Engineer: What is the target?

Analyst: It is uL18, a protein of the large ribosomal subunit, from the Patescibacteria group. The binder is a nanobody.

Engineer: These are the sequences, each numbered sequentially rather than by an antibody scheme.

Target: MKTKNEKRLRRKLRIRAKVSGTKDRPRMAVFRSNTSLYVQMIDDGTGRTLMAASIKGASMVNAKKLGTDIVVLAKKHHIKAVVFDRGGYRYHGVVKVLADAVREGGLLV

Starting nanobody: QVQLVESGGGSVQAGGSLRLSCAASGYTDRIVDMAWFRQAPGKGDERVAVILTRFGKPNYADSVKGRFTISQDNAKNTVYLQMNSLKPEDTALYYCASLTVGLLSGNYDNWGQGTQVTVSS

Folding the sequences together gives this model.
């Protein structure tokens, strides 16, 4: 049986061609470890990560806080829009809360 | 803190190949990107390759595209630079860098000491 991470990687490969970021509209990529939630905003043209943040504990409360925090950083760097990349995770739970918090904070998602 | 140690440098004739390694230790679960830079004598730093380690996505400078390949082994916390069809202008000190989560500018915050690559005619 394939592991949870292997199944996620297969889903990611299937959607890779449709999710790409630029300097002005970076790709907001999400990653969940066993203990943490990570987000990074990526300019895929240059391969540069424009910003990255994490929070310990992948709870709904922490996902909302992480989303709020990354929006503050994005606005300081004049980023107004992102392309959301759920990283092969299902769009619910903490991933959805993170994306909703970013949208509610004023970034075009 | 993250520590980076490069290896695999040496001398090779033009057209030859070398494989560099960069082993990361410490708080490696915070690393989001790893990159290879080079500095030739009398020149500034050039980022030749980067890999977004959580996604496995590489990006290359035009000067090395098609000749160099960056890859990773997550079990060993190591990235590699396979350098093929080497040219004398590839002669440089090659060093790796990592970007950890929590940085606002996207500037690499950990740097290795480097490994020398010399390509002779």
């Amino acid at each position: 049986m394939k592991t949870k991470n292997e199944k996620r990687l297969r889903r990611k490969l299937r959607i890779r061609a449709k999710v790409s970021g630029t300097k002005d509209r970076p790709r907001m990529a999400v990653f969940r470890s066993n203990t943490s939630l990570y987000v990074q905003m990526i300019d895929d043209g240059t391969g540069r990560t424009l910003m990255a943040a994490s929070i310990k504990g992948a709870s709904m409360v922490n996902a909302k806080k992480l989303g709020t925090d990354i929006v503050v950083l994005a606005k300081k760097h004049h980023i107004k829009a992102v392309v959301f990349d759920r990283g092969g995770y299902r769009y619910h739970g903490v991933v959805k809360v993170l994306a909703d918090a970013v949208r509610e904070g004023g970034l075009l998602v | 803190q993250v520590q980076l140690v490069e290896s695999g440098g040496g001398s090779v004739q033009a057209g030859g190949s070398l494989r560099l390694s960069c082993a990361a230790s410490g708080y490696t679960d915070r690393i989001v990107d790893m990159a290879w830079f080079r500095q030739a004598p009398g020149k500034g730093d050039e980022r030749v390759a980067v890999i977004l380690t959580r996604f496995g996505k590489p990006n290359y400078a035009d000067s090395v595209k098609g000749r160099f390949t960056i890859s990773q082994d997550n079990a060993k916390n190591t990235v590699y630079l396979q350098m093929n069809s080497l040219k004398p202008e590839d002669t440089a000190l090659y060093y790796c860098a990592s970007l950890t989560v929590g940085l606002l500018s996207g500037n690499y915050d950990n740097w290795g000491q480097g490994t020398q690559v010399t390509v002779s005619s």

Where is the site?

Analyst: It covers the target's strands from R27 to S54, including the loop at D44 to T46, and reaches a helix at L73. Nothing here is measured: structures and binding effects alike are predictions. Each mutant is compared with the template, the best design so far.

Engineer: Could N59Q, S105R and G106S cost the binder some of its grip?

Analyst: No, the predicted grip stays about as before, so the template stands. In CDR2, Q59 still lies against target G47 and adds hydrogen bonds to the backbone of D44 and G47. In CDR3, R105 gains a backbone hydrogen bond with target L50, but position 106 loses its bond to target R48. Gains and losses may cancel.

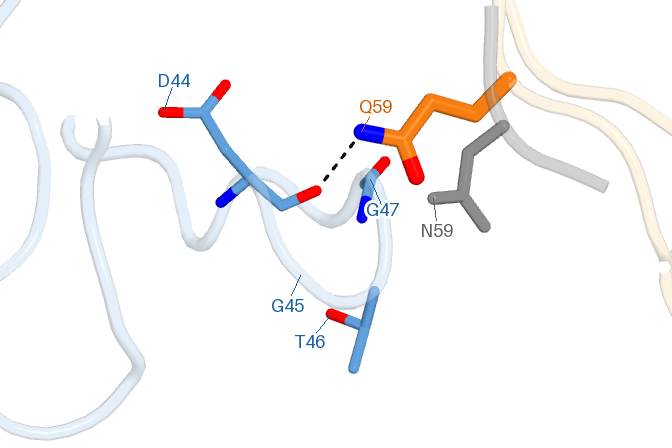
N59Q near target D44 to G47, with the old side chain gray, the new one orange and target residues blue. These views use one predicted model apiece and draw its polar contacts as dashes; the discussion ignores those that don't recur across predictions.

Engineer: Explain what V32I, V101W and L104Q do to binding.

Analyst: They greatly impair predicted binding, and the mutant cannot be placed reliably. In the template, V32 of CDR1 meets target Q40, while in CDR3, V101 nestles among target Y38, A52, A53 and S54 and L104 touches target L73. Tryptophan may be too big for valine's spot, but no replacement is isolated.

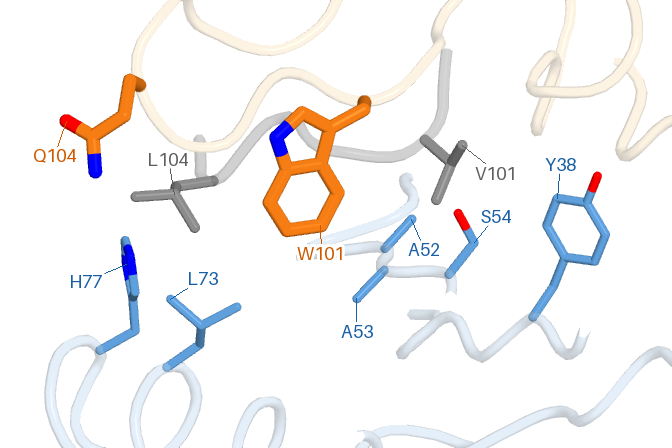
V101W and L104Q laid onto the earlier pose, near target Y38, A52 to S54, L73 and H77.

Engineer: Is the mutant with R54K, S105L and G106S expected to keep, gain or lose binding?

Analyst: It is expected to gain a great deal, and becomes the template. K54 in CDR2 keeps arginine's contacts with target F31 and Y38. Serine 105 only grazed target L50, whereas leucine reaches H77. S106 trades glycine's bond to target R48 for hydrogen bonds to the backbone of T49 and L50. Better anchoring of CDR3 is plausible, though the credit belongs to the set.

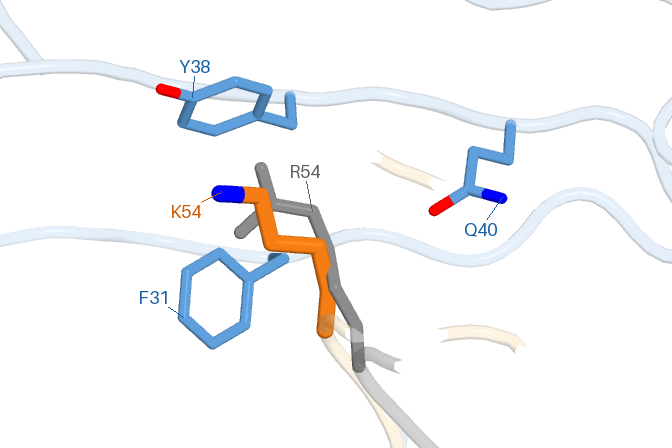
R54K beside target F31, Y38 and Q40.

Engineer: Does the mutant with D33S, L52T and L105F retain less affinity than the template?

Analyst: Yes, far less is predicted, and no dependable binding arrangement emerges. The template's D33 in CDR1 hydrogen-bonds to target Q40 and T49, its L52 in CDR2 covers target I42, and its L105 meets target H77. Shortening the first two could remove both polar and hydrophobic support, though the phenylalanine may contribute.

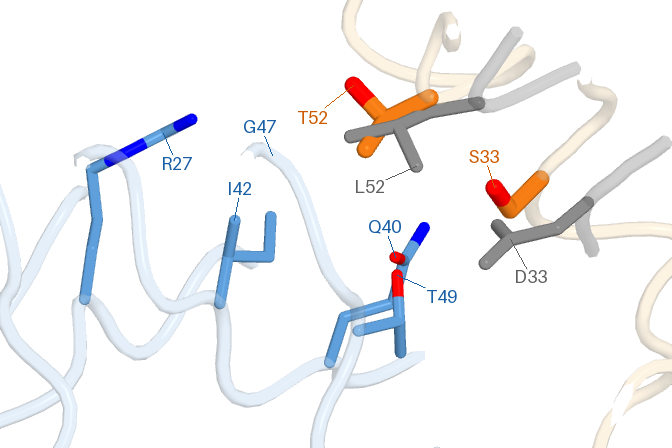
L52T and D33S near target Q40, I42 and T49.

Engineer: I'm planning to introduce L99H. What happens to binding?

Analyst: Predicted binding decreases sharply. L99 in CDR3 rests against target T49, which histidine hardly reaches, and binder D33 loses its hydrogen bond to target Q40. New contacts elsewhere do not compensate. A polar ring seems a poor substitute for leucine here.

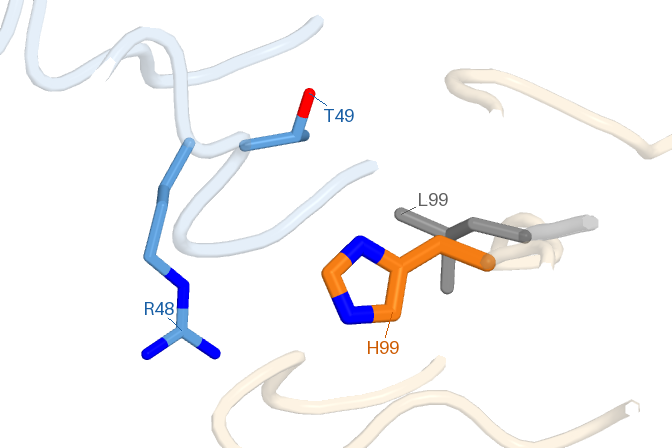
L99H beside target R48 and T49.

Engineer: Do F55D and T100S improve binding?

Analyst: Yes, the prediction improves, and both go into the template. F55 in CDR2 lay over target A29, V30 and F31. Aspartate instead forms salt bridges with target R16 and R27, and its backbone hydrogen-bonds to K12. That basic patch appears to welcome an acid, even with target D85 nearby. Position 100 in CDR3 makes no lasting contact either way, but an indirect effect remains possible.

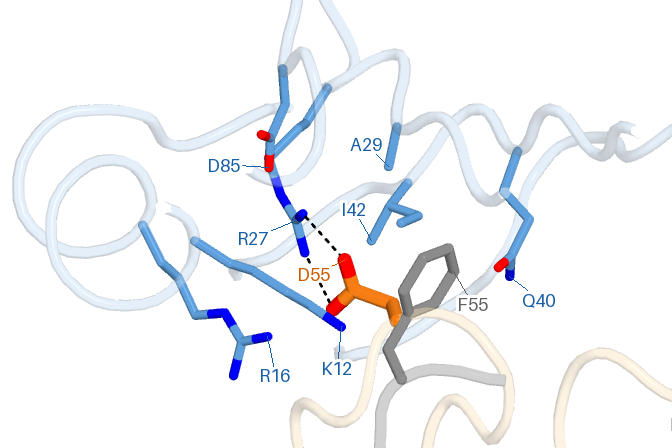
F55D among target K12, R16, R27, A29 and D85.

Engineer: Could L52Y and N59S cost the binder some grip?

Analyst: Yes, the predicted grip loosens. Y52 keeps leucine's contact with target I42 and adds a hydrogen bond to the G47 backbone, while the shorter S59 largely lets go of target G47. Either that loss or the bulk of tyrosine could be responsible.

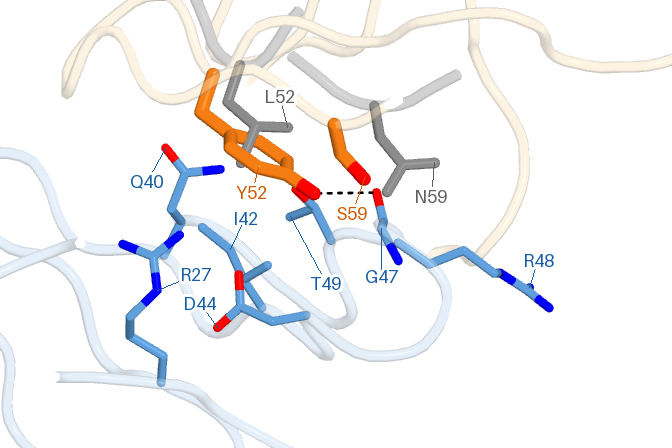
L52Y and N59S near target I42, D44 and G47.

Engineer: Explain what D55E and L103F do to binding.

Analyst: They leave predicted binding about unchanged, and neither is kept. Glutamate retains the salt bridge to target R27 and touches F31, but gives up R16 and K12. In CDR3, L103 only brushed the target, whereas phenylalanine lies against its A53, D69 and L73. The changes may offset each other.

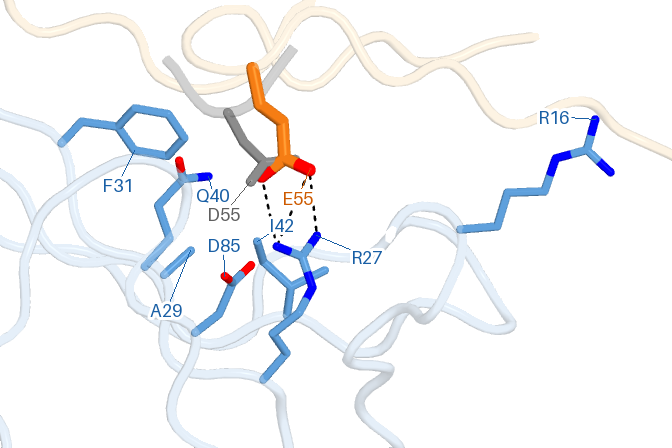
D55E near target R16, R27 and F31.

Engineer: Should the mutant with V101I, L104N and Y108S keep, gain or lose binding?

Analyst: It is predicted to lose heavily, and its position on the target is uncertain. These CDR3 replacements enlarge V101 beside target A52 to S54, make L104 polar beside target H77, and shrink Y108, which scarcely meets target R48. Crowding at 101 is one possibility, but the contacts cannot settle it.

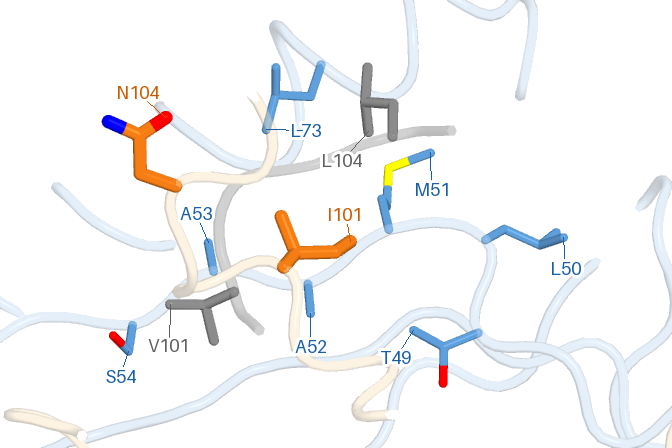
V101I and L104N laid onto the earlier pose, near target A52 to S54 and L73.

Engineer: Does the mutant with N59T and V101L retain less affinity than the template?

Analyst: Yes, much less is predicted. T59 still meets target G47, and L101 has the same neighbours as valine. Binder L99, however, loses touch with target T49. The larger side chain might displace CDR3, but the contacts explain little of so large a drop.

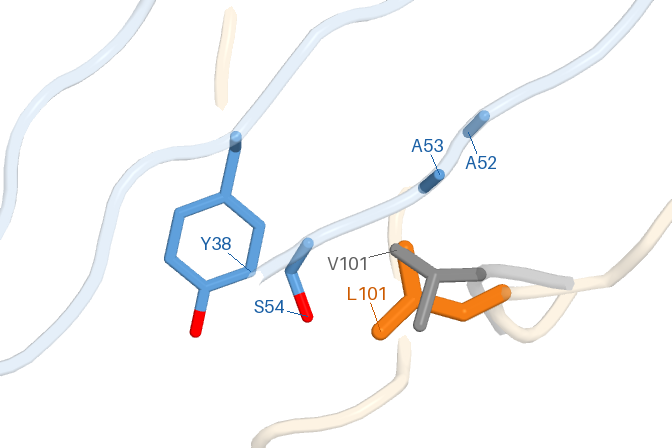
V101L among target Y38 and A52 to S54.

Engineer: I'm planning to introduce L52F. What happens?

Analyst: Predicted binding stays roughly put, so leucine remains. Phenylalanine covers target I42 as before and extends to G47, while binder K54 and D55 lose their backbone hydrogen bonds to target K12. The ring seems to fit without a net benefit.

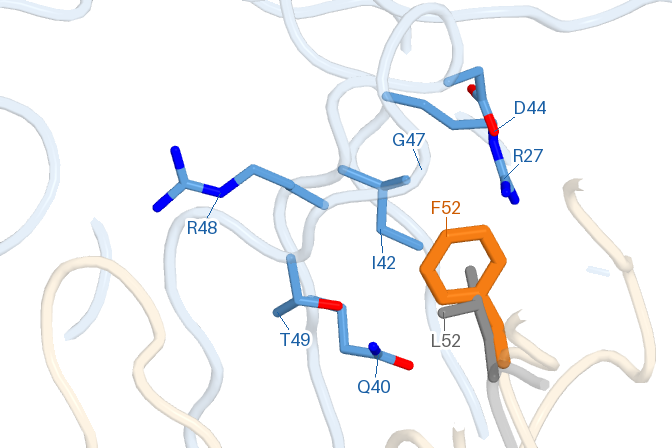
L52F near target I42 and G47.

Engineer: Does L52P improve binding?

Analyst: No, it makes predicted binding worse. Proline still touches target I42, but the binder's framework residue R47 loses its hydrogen bond to the backbone of target G47. Proline restricts the backbone and lacks an amide hydrogen, so it may distort CDR2.

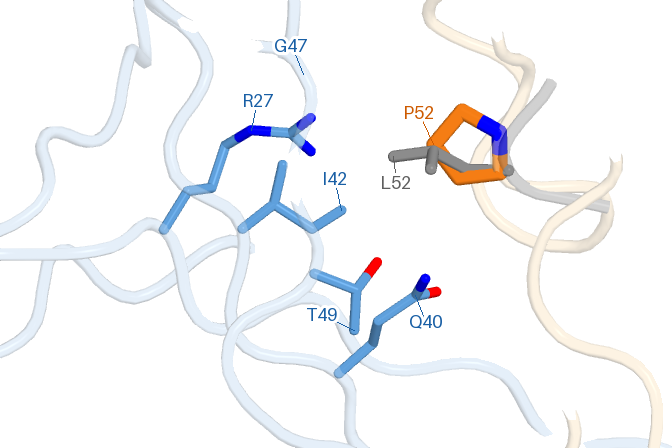
L52P near target I42 and G47.

Engineer: Could L52W cost the binder some grip?

Analyst: Yes, the predicted grip loosens greatly. Tryptophan keeps target I42, reaches G47 and even hydrogen-bonds to T49, so the contacts alone do not explain it. Since phenylalanine is tolerated, I infer that the double ring exceeds the available room.

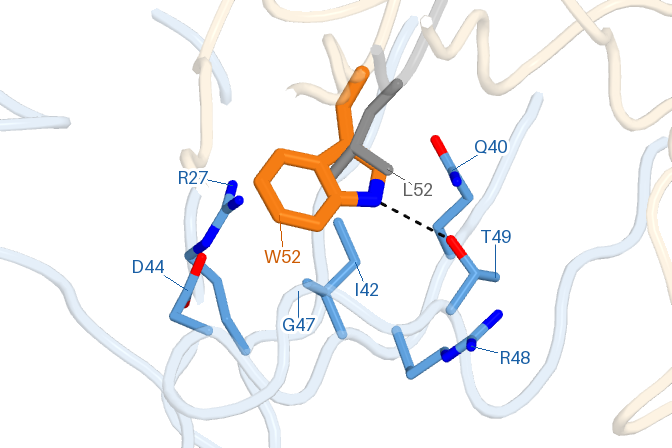
L52W near target I42, G47 and T49.

Engineer: Explain what L99F does to binding.

Analyst: It impairs predicted binding. Phenylalanine keeps leucine's contact with target T49, but binder D33 loses its hydrogen bond to target Q40, as with histidine, and binder R47 and D55 also lose bonds. A ring at 99 may disturb its neighbours even when it is hydrophobic.

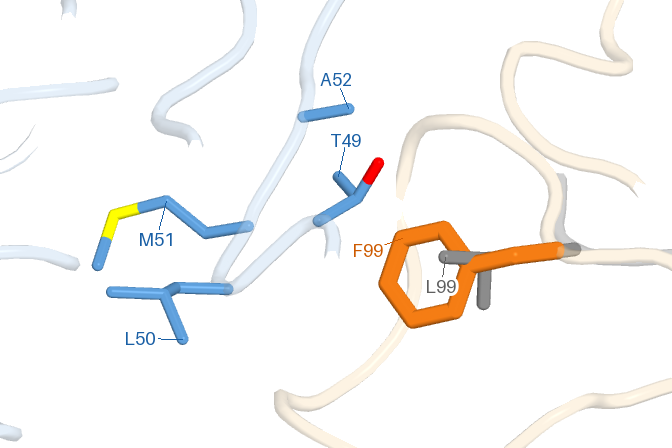
L99F beside target T49 to A52.

Engineer: Is the mutant with L52F and D55Y expected to keep, gain or lose binding?

Analyst: It is expected to lose some. F52 again spans target I42 and G47. Tyrosine 55 hydrogen-bonds to the backbone of target A29 and V30 but forfeits the salt bridges to R16 and R27. L52F alone is about neutral, which points to the lost acid.

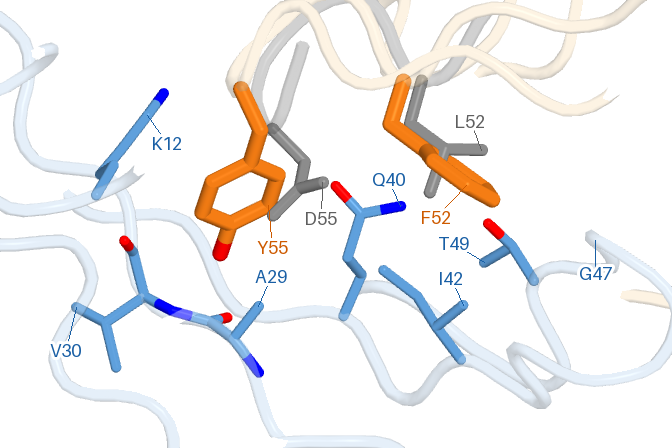
D55Y and L52F near target A29, V30, I42 and G47.

Engineer: Does the L104D mutant retain less affinity than the template?

Analyst: No, it is predicted to hold more, and becomes the template. Leucine simply leaned on target H77. Aspartate hydrogen-bonds to it, forms a salt bridge with K76 and touches L73, while binder S106 gains contacts with target T49 and L50. Charge pairing with this helix probably serves better than hydrophobic contact alone.

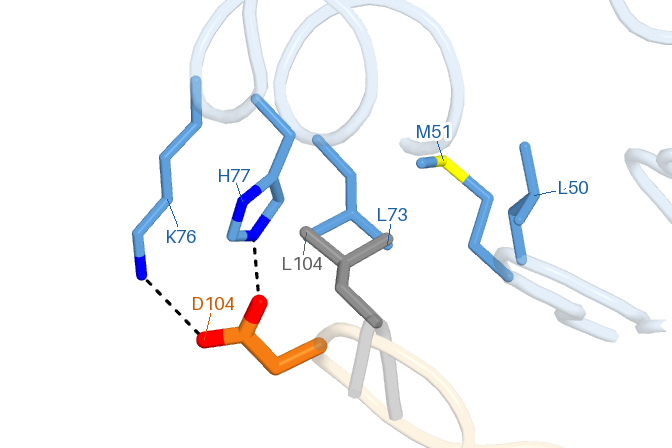
L104D beside target L73, K76 and H77.

Engineer: I'm planning to introduce D33L. What happens to binding?

Analyst: Predicted binding falls steeply, and the complex has no trustworthy arrangement. Leucine is similar in size to aspartate but cannot make its side-chain hydrogen bonds to target Q40 and T49. As the only replacement here, it suggests those bonds are central.

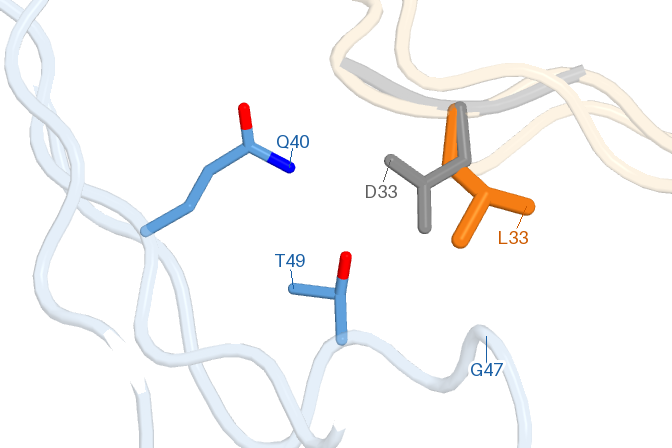
D33L laid onto the earlier pose, near target Q40, G47 and T49.

Engineer: Do K54F, N59V and V101T improve binding?

Analyst: No, they make predicted binding far worse. F54 preserves lysine's contacts with target K12, F31 and Y38, but V59 loses asparagine's hydrogen bond to the backbone of target D44. T101 bonds to target S54 while leaving Y38, and binder S106 slips off target T49 and L50. Any of these losses could matter.

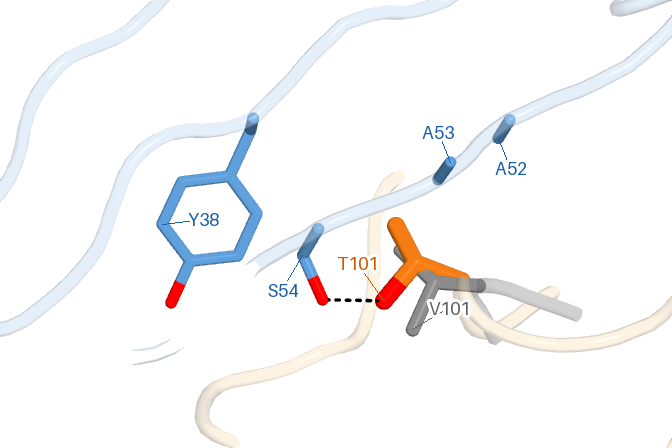
V101T near target Y38 and A52 to S54.

Engineer: Could D55I, N59K and L105V cost the binder some grip?

Analyst: Yes, the predicted grip loosens greatly. I55 touches target A29 but cannot pair with R27. K59 shifts its hydrogen bond from target D44 to G45. The shorter V105 meets target M51 instead of H77, and binder S106 loses its hold on the neighbouring strand. Both CDR2 and CDR3 seem less well anchored.

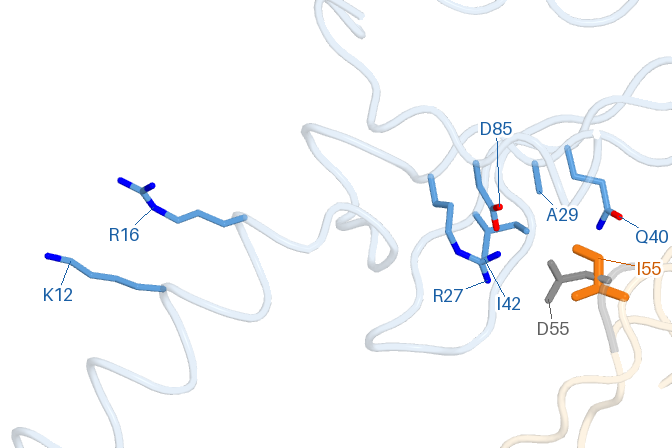
D55I near target K12, R27 and A29.

Engineer: Which design is best overall?

Analyst: The template carrying R54K, F55D, T100S, L104D, S105L and G106S. Its predicted binding is far better than the starting design's, and its interface is modelled with confidence.

Final nanobody: QVQLVESGGGSVQAGGSLRLSCAASGYTDRIVDMAWFRQAPGKGDERVAVILTKDGKPNYADSVKGRFTISQDNAKNTVYLQMNSLKPEDTALYYCASLSVGLDLSNYDNWGQGTQVTVSS

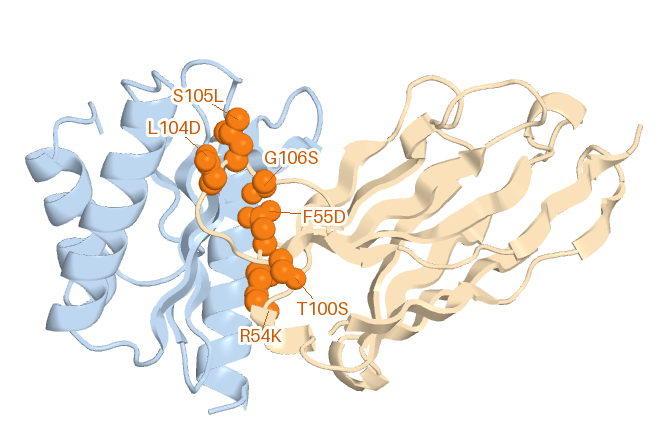
The final complex, with the target pale blue, the binder pale orange and the side chains that differ from the start as orange spheres.

Engineer: So what does this target want from a binder?

Analyst: The predictions favor a polar anchor, aspartate at binder position 33, bonded to target Q40 and T49. Around it they favor modest hydrophobic side chains: leucine 52 over target I42, with phenylalanine tolerated, leucine 99 against target T49, and valine 101 beside target Y38. Every mutant that alters 101 fares far worse, although always with other replacements.

At the edges, they favor acids facing basic residues: aspartate 55 toward target R27 and aspartate 104 toward target K76 and H77. Lysine 54, leucine 105 and serine 106 are favored as a set, with binder G102 and S106 bonding to the backbone of the target's strand at A52 and L50.

They argue against leucine at 33, tryptophan or proline at 52, rings at 99, and probably losing the acid at 55. An extra contact is not enough when the side chain making it fits poorly.